# Reading a minibinder interface, mutation by mutation

The starting design was a helical minibinder of 73 residues, modelled with its second and third helices against the strands and loops of a head-tail adaptor protein from Sphingomonas sp. Leaf67.

Target sequence, possibly a single domain: MDPFAMAIDAQYRAPGSVAADYWAGGGTLPPVPVRIIRSRPDRIERFAGFQIDVRTETFEVRRSEVAQPVIGDLIAVGDERFEVLIEPQIDVEGLSWIMLAEPRA

Starting binder: NNIMTEEDLKEFKRRLKELKKEFKKYKKKNSGRKVIFISMLLSLAQRILNHPKKYSKERAQDLFDYIEELLKQ

Backbone model:
Amino acid sequence: MDPFAMAIDAQYRAPGSVAADYWAGGGTLPPVPVRIIRSRPDRIERFAGFQIDVRTETFEVRRSEVAQPVIGDLIAVGDERFEVLIEPQIDVEGLSWIMLAEPRA
Amino acid sequence: NNIMTEEDLKEFKRRLKELKKEFKKYKKKNSGRKVIFISMLLSLAQRILNHPKKYSKERAQDLFDYIEELLKQ
Repeated sequence: MDPFAMAIDAQYRAPGSVAADYWAGGGTLPPVPVRIIRSRPDRIERFAGFQIDVRTETFEVRRSEVAQPVIGDLIAVGDERFEVLIEPQIDVEGLSWIMLAEPRA
Repeated sequence: NNIMTEEDLKEFKRRLKELKKEFKKYKKKNSGRKVIFISMLLSLAQRILNHPKKYSKERAQDLFDYIEELLKQ
């Protein structure tokens, strides 16, 4: 395993990762448990005293856990539910997917 | 929340085109995760304009302002 894969796996074992359920296939397949990293948008959005109401959140999941995430996939973190809004992007190391998702009732 | 009028949509489309031009300049000087993140936000902006009845004018405005601020860094 290369050093980047080891570093990524360590990140998903750290306290900053959380357990989630993931519905692949545009949300149509049965849920499977995954580990995700939940990132906030860049904090600059609070500087000028305005509030950005984007309501999107950034989720990262290892490619080894979700091979081909797509628009419409669902993510559940505790009581919160999210839907993937745009085509997921592979990170620069090719090991994790970056997803933008919006809250769903 | 106010839905976008046809005039609003036309103006947001113009603004998106300008932000994409600025992003192209930004990519010449920058790399890494922030570039990926801004690219994804531009894709979200396009999605909002493709579904104008689903998203409020305020949400579109907030997203465009956010992208613009990120590009200034």

On binder helix 2, Met40 nestled among target Ile86, Gln89, Ile98, Met99 and Leu100, while Arg33 formed a salt bridge with target Glu60. Helix 3 lay along target Pro41, Ile44 and Ile52.

All structures were predicted, and every effect described comes from a computed assessment of the interface, not a measurement. Each variant was built from and compared with the best design so far, called the reference.

## 1. p.Phe37Leu + p.Arg59Lys

Binder Phe37, on helix 2, rested against target Pro41 and Leu100; Arg59, on helix 3, paired with target Glu102 but lay near the positive Arg55. Expected affinity was essentially unchanged, and the reference stayed. Leu37 only grazed target Thr58 and Lys59 kept the salt bridge, suggesting that the aromatic ring was dispensable.

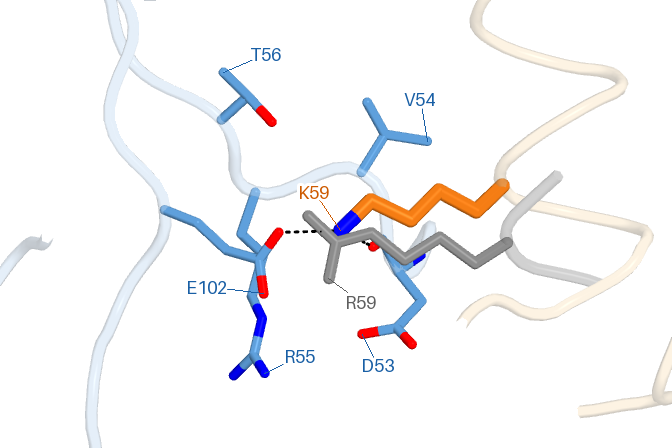
Binder p.Arg59Lys, with the old side chain gray, the new one orange, and target residues including Arg55 and Glu102 blue. Only one of the repeated predictions is pictured each time, with dashes for its possible hydrogen bonds; the discussion ignores those that don't recur across predictions.

## 2. p.Leu44His + p.Tyr66Arg

On helix 2, binder Leu44 touched target Leu85 and Ile86. On helix 3, Tyr66 met target Pro41 and Ile52 and hydrogen-bonded to the Asp42 backbone. The pair was expected to reduce affinity greatly. No reliable pose emerged; polar groups may have disrupted hydrophobic packing at either site.

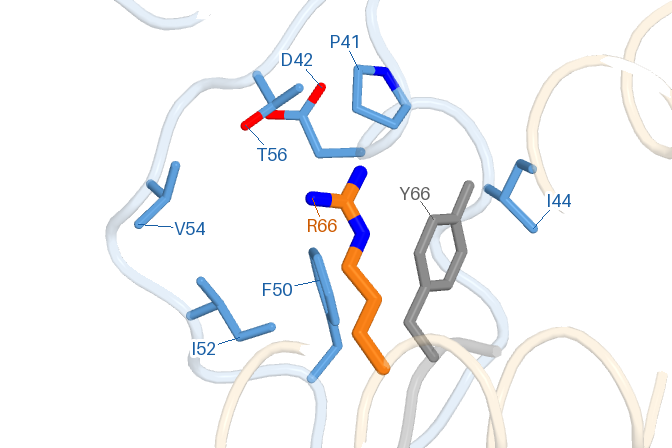
Binder p.Tyr66Arg with target Pro41, Asp42 and Ile52.

## 3. p.Ser43Val

Binder Ser43 sat on helix 2 against target Ile86. Valine was expected to reduce affinity. Its placement was uncertain, although a side chain branched at the beta carbon may fit this helical site poorly.

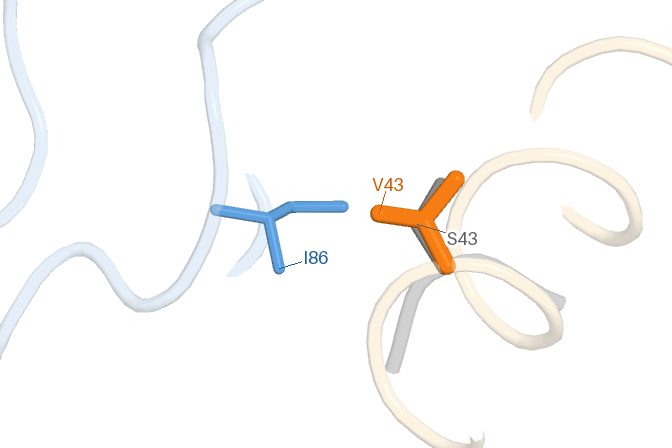
Binder p.Ser43Val beside target Ile86.

## 4. p.Met40Leu

Binder Met40 occupied the patch around target Ile86, Ile98 and Leu100. Reduced affinity was expected with leucine. The complex could not be modelled confidently, but methionine's flexible, unbranched chain plausibly reaches where leucine cannot, even though both are hydrophobic.

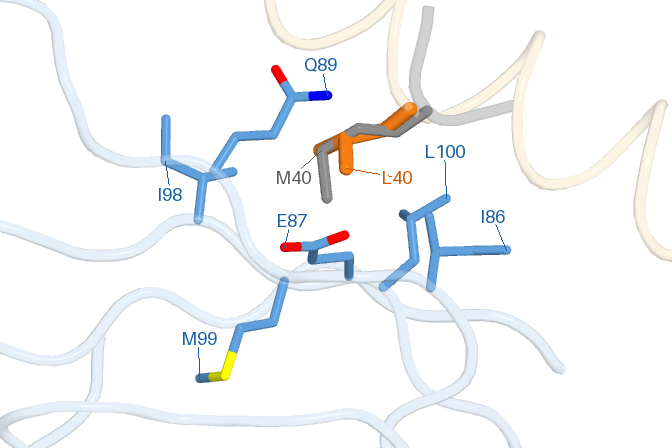
Binder p.Met40Leu among target Ile86, Gln89, Ile98, Met99 and Leu100.

## 5. p.Arg33Ala

Binder Arg33 supplied the salt bridge to target Glu60. Trimming it to alanine was expected to reduce affinity sharply. No dependable pose remained, consistent with that charge pair helping to anchor helix 2.

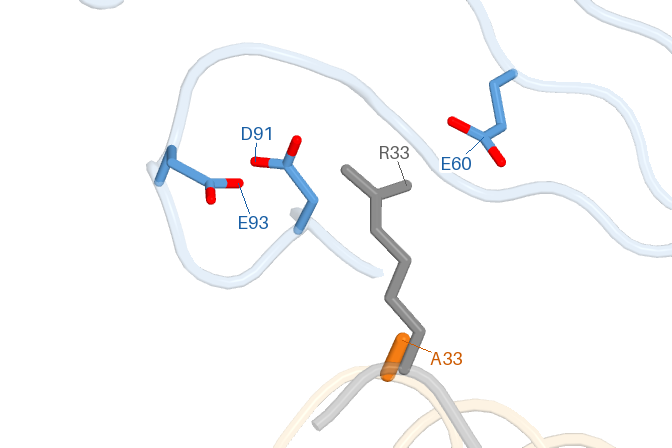
Binder p.Arg33Ala with target Glu60, Asp91 and Glu93.

## 6. p.Arg59Glu + p.Asp65Glu

Binder Arg59 faced attraction from target Glu102 and likely repulsion from target Arg55, while Asp65, also on helix 3, brushed target Phe50. These mutations were expected to enhance affinity, and the variant became the reference.

The binder shifted: Glu59 settled against target Val54, Glu65 had no lasting partner, Tyr55 hydrogen-bonded to target Glu102, and Ile36 exchanged target Ile98 for Asp91. Binder Phe37 left target Pro41. Relief of repulsion is a plausible explanation, though neither mutation was tested alone.

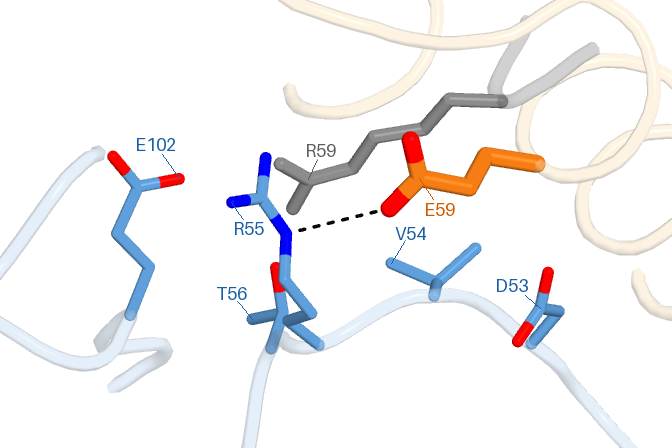
Binder p.Arg59Glu with target Val54, Arg55 and Glu102.

## 7. p.Leu70Arg

Binder Leu70, on helix 3, had originally touched target Ile44 but now lacked a consistent contact. Arginine here was expected to reduce affinity. It found no stable partner either, so the contacts did not explain the result.

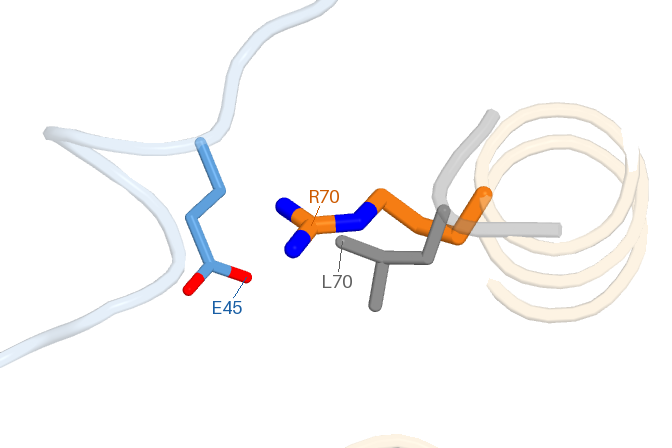
Binder p.Leu70Arg with target Glu45.

## 8. p.Glu59Lys + p.Leu63Phe

Binder Glu59 leaned on target Val54, which its helix 3 neighbour Leu63 only skimmed. A large reduction in affinity was expected, and the pose was unresolved. Lysine may have restored repulsion with target Arg55, or phenylalanine may have crowded the interface.

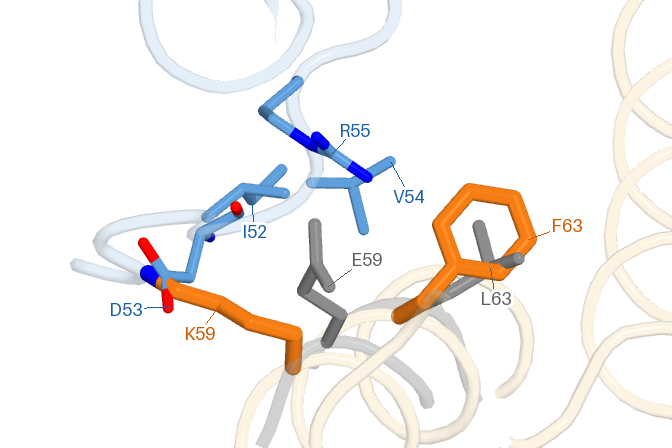
Binder p.Glu59Lys + p.Leu63Phe, overlaid on the reference pose, with target Ile52, Asp53, Val54 and Arg55.

## 9. p.Lys54Asn + p.Asp62Lys

Lys54, in a binder loop, formed a salt bridge with target Glu102; binder Asp62, on helix 3, lay near the similarly charged target Asp53. Together the mutations were expected to reduce affinity severely. There was no trustworthy pose to inspect. Losing the bridge could have outweighed any benefit from reversing the charge, or Lys62 could itself have been harmful.

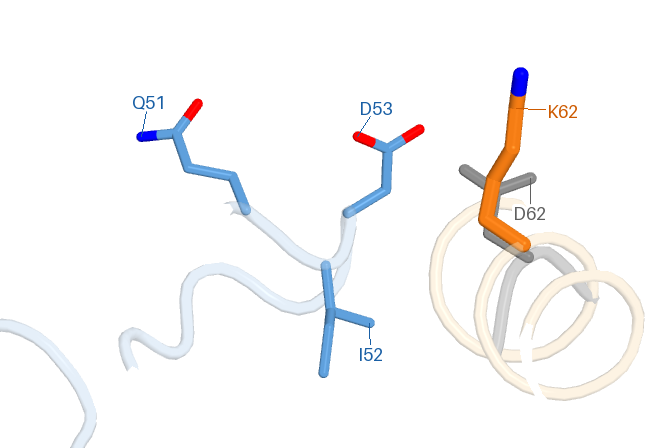
Binder p.Asp62Lys with target Gln51, Ile52 and Asp53.

## 10. p.Leu44Tyr + p.Asp62Phe

In the reference, binder Leu44 contacted target Thr56 and Leu100, and binder Asp62 remained near target Asp53. Little change in affinity was expected, so neither mutation was kept. Tyr44 met target Thr56 and Leu85, while Phe62 lay against target Ile52 and Asp53. Both sites apparently had room for a ring, at least in combination.

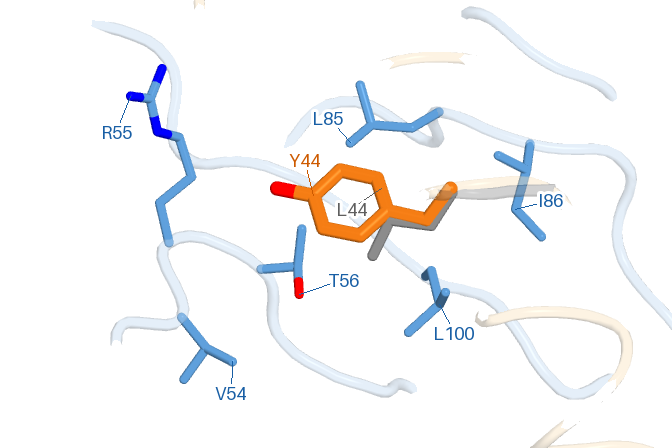
Binder p.Leu44Tyr with target Thr56, Leu85 and Leu100.

## 11. p.Leu44Thr

Binder Leu44, against target Thr56 and Leu100, was next mutated alone. Threonine was expected to reduce affinity substantially. No convincing pose was found. Since tyrosine had been tolerated, threonine probably offered too little reach and nonpolar surface.

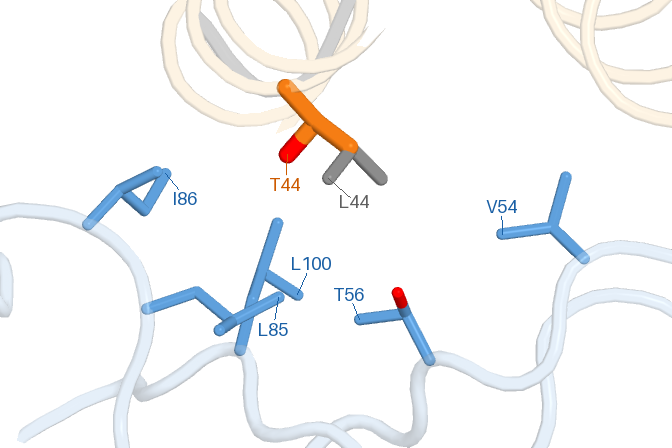
Binder p.Leu44Thr, overlaid on the reference pose, with target Thr56, Leu85 and Leu100.

## 12. p.Arg47Ala + p.Glu69Phe

Binder Arg47, on helix 2, lay against target Leu85, whereas Glu69, on helix 3, had no regular partner. The expectation was much reduced affinity, with the binding arrangement uncertain. Alanine may have removed useful packing, but an effect of Phe69 could not be excluded.

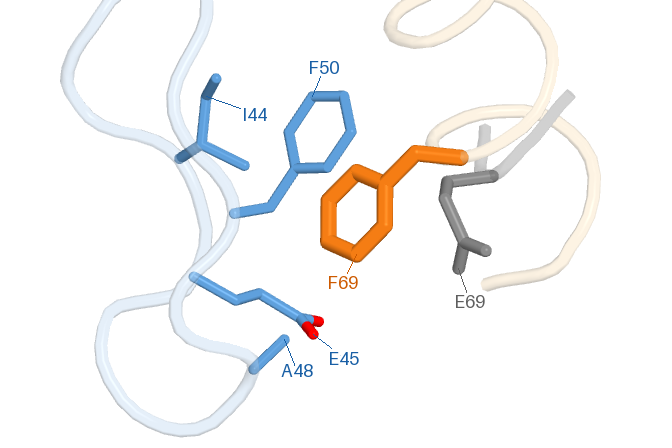
Binder p.Glu69Phe with target Ile44, Glu45, Ala48 and Phe50.

## 13. p.Arg33Met + p.Lys54His

Binder Arg33 now bridged to target Glu60 and Asp91, and binder Lys54 to target Glu102. Replacing both was expected to reduce affinity markedly. Although no firm pose resulted, the likely cause was lost charge pairing: methionine is neutral, and histidine mostly so at neutral pH.

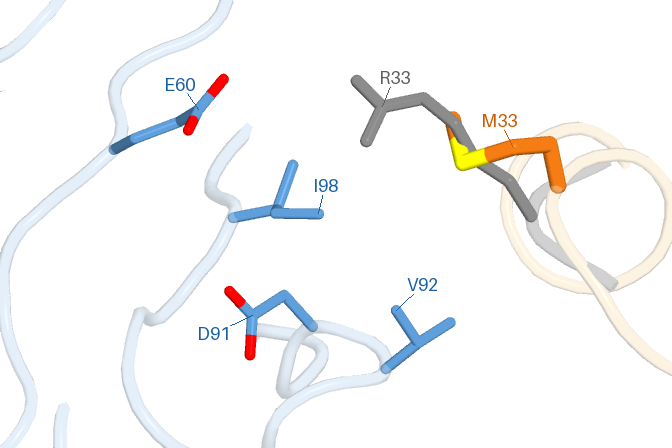
Binder p.Arg33Met with target Glu60, Asp91 and Ile98.

## 14. p.Tyr66Ser

Binder Tyr66 rested on target Ile52. Serine was expected to leave affinity about the same, and the reference was retained. Ser66 touched target Phe50 instead, suggesting that the ring contributed little in the shifted pose.

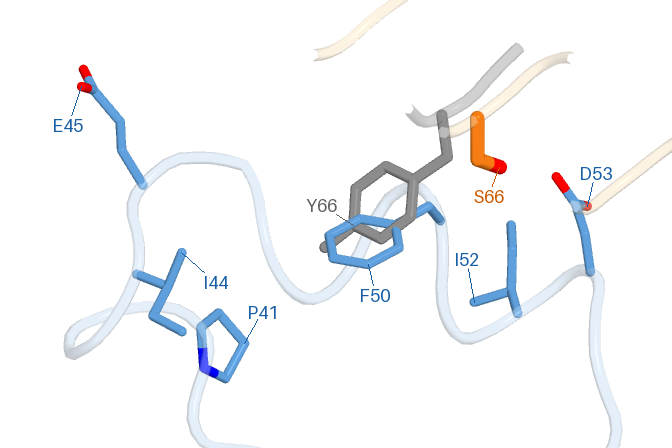
Binder p.Tyr66Ser with target Phe50 and Ile52.

## 15. p.Phe37Asp + p.Ser43Asp

Binder Phe37 made only glancing contact with target Thr58 and Leu100, while Ser43 still touched target Ile86. Enhanced affinity was expected, making this variant the reference.

Asp37 had no persistent contact, Asp43 stayed against target Ile86, and binder Arg33 gained packing against target Ile98. That packing may have helped, but the contacts did not show which aspartate mattered or why.

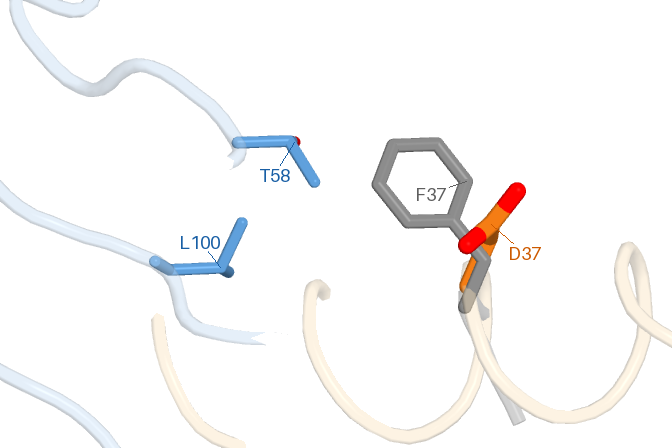
Binder p.Phe37Asp with target Thr58 and Leu100.

## 16. p.Arg47His

Binder Arg47 still leaned on target Leu85. Histidine was expected to enhance affinity and was carried forward. His47 preserved that contact, while binder Arg33 added packing against target Asp91. Target Arg55 gained a backbone hydrogen bond with binder Lys54 and packing from binder Tyr55. A compact, largely neutral ring may suit the leucine better, letting the nearby binder loop settle.

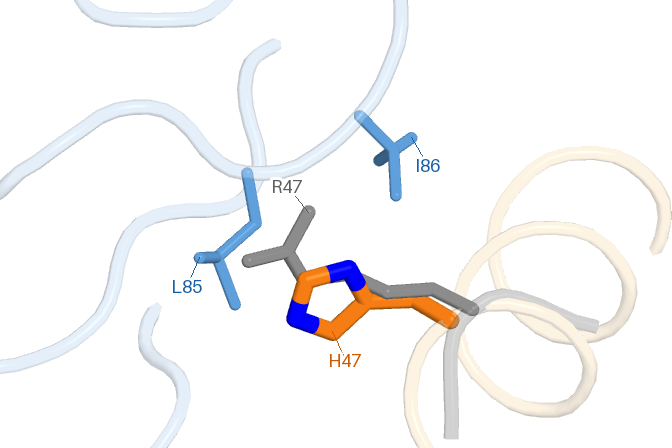
Binder p.Arg47His with target Leu85 and Ile86.

## The resulting design and the target's preferences

The best design carried p.Phe37Asp + p.Ser43Asp + p.Arg47His + p.Arg59Glu + p.Asp65Glu. Its interface was confidently predicted, and the mutations together were expected to enhance affinity greatly over the start.

Final binder: NNIMTEEDLKEFKRRLKELKKEFKKYKKKNSGRKVIDISMLLDLAQHILNHPKKYSKEEAQDLFEYIEELLKQ

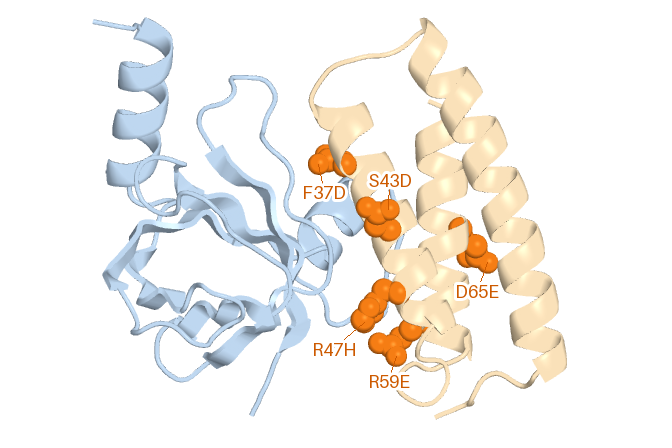
The final complex, with the target pale blue, the binder pale orange and the mutated side chains as orange spheres.

On binder helix 2, the predictions favored a positive Arg33 facing target Glu60 and Asp91, a flexible Met40 in the hydrophobic patch, a sizeable, largely nonpolar residue at 44, and His47 against target Leu85. Aspartates at binder positions 37 and 43 were favored as a pair.

Beyond that helix, the preferred design held target Glu102 with binder Lys54 and Tyr55. Binder Glu59, introduced alongside Glu65, ultimately formed a salt bridge with target Arg55, and binder Asp62 hydrogen-bonded to the backbone of target Asp53. Rings at binder positions 37 and 66 appeared unnecessary.

The predictions argued against giving the binder Ala33, Leu40, Val43, Thr44 or Arg70. On the less direct evidence of paired mutations, they also discouraged replacing its Lys54, shortening residue 47 to alanine, or placing lysine at 59 or 62.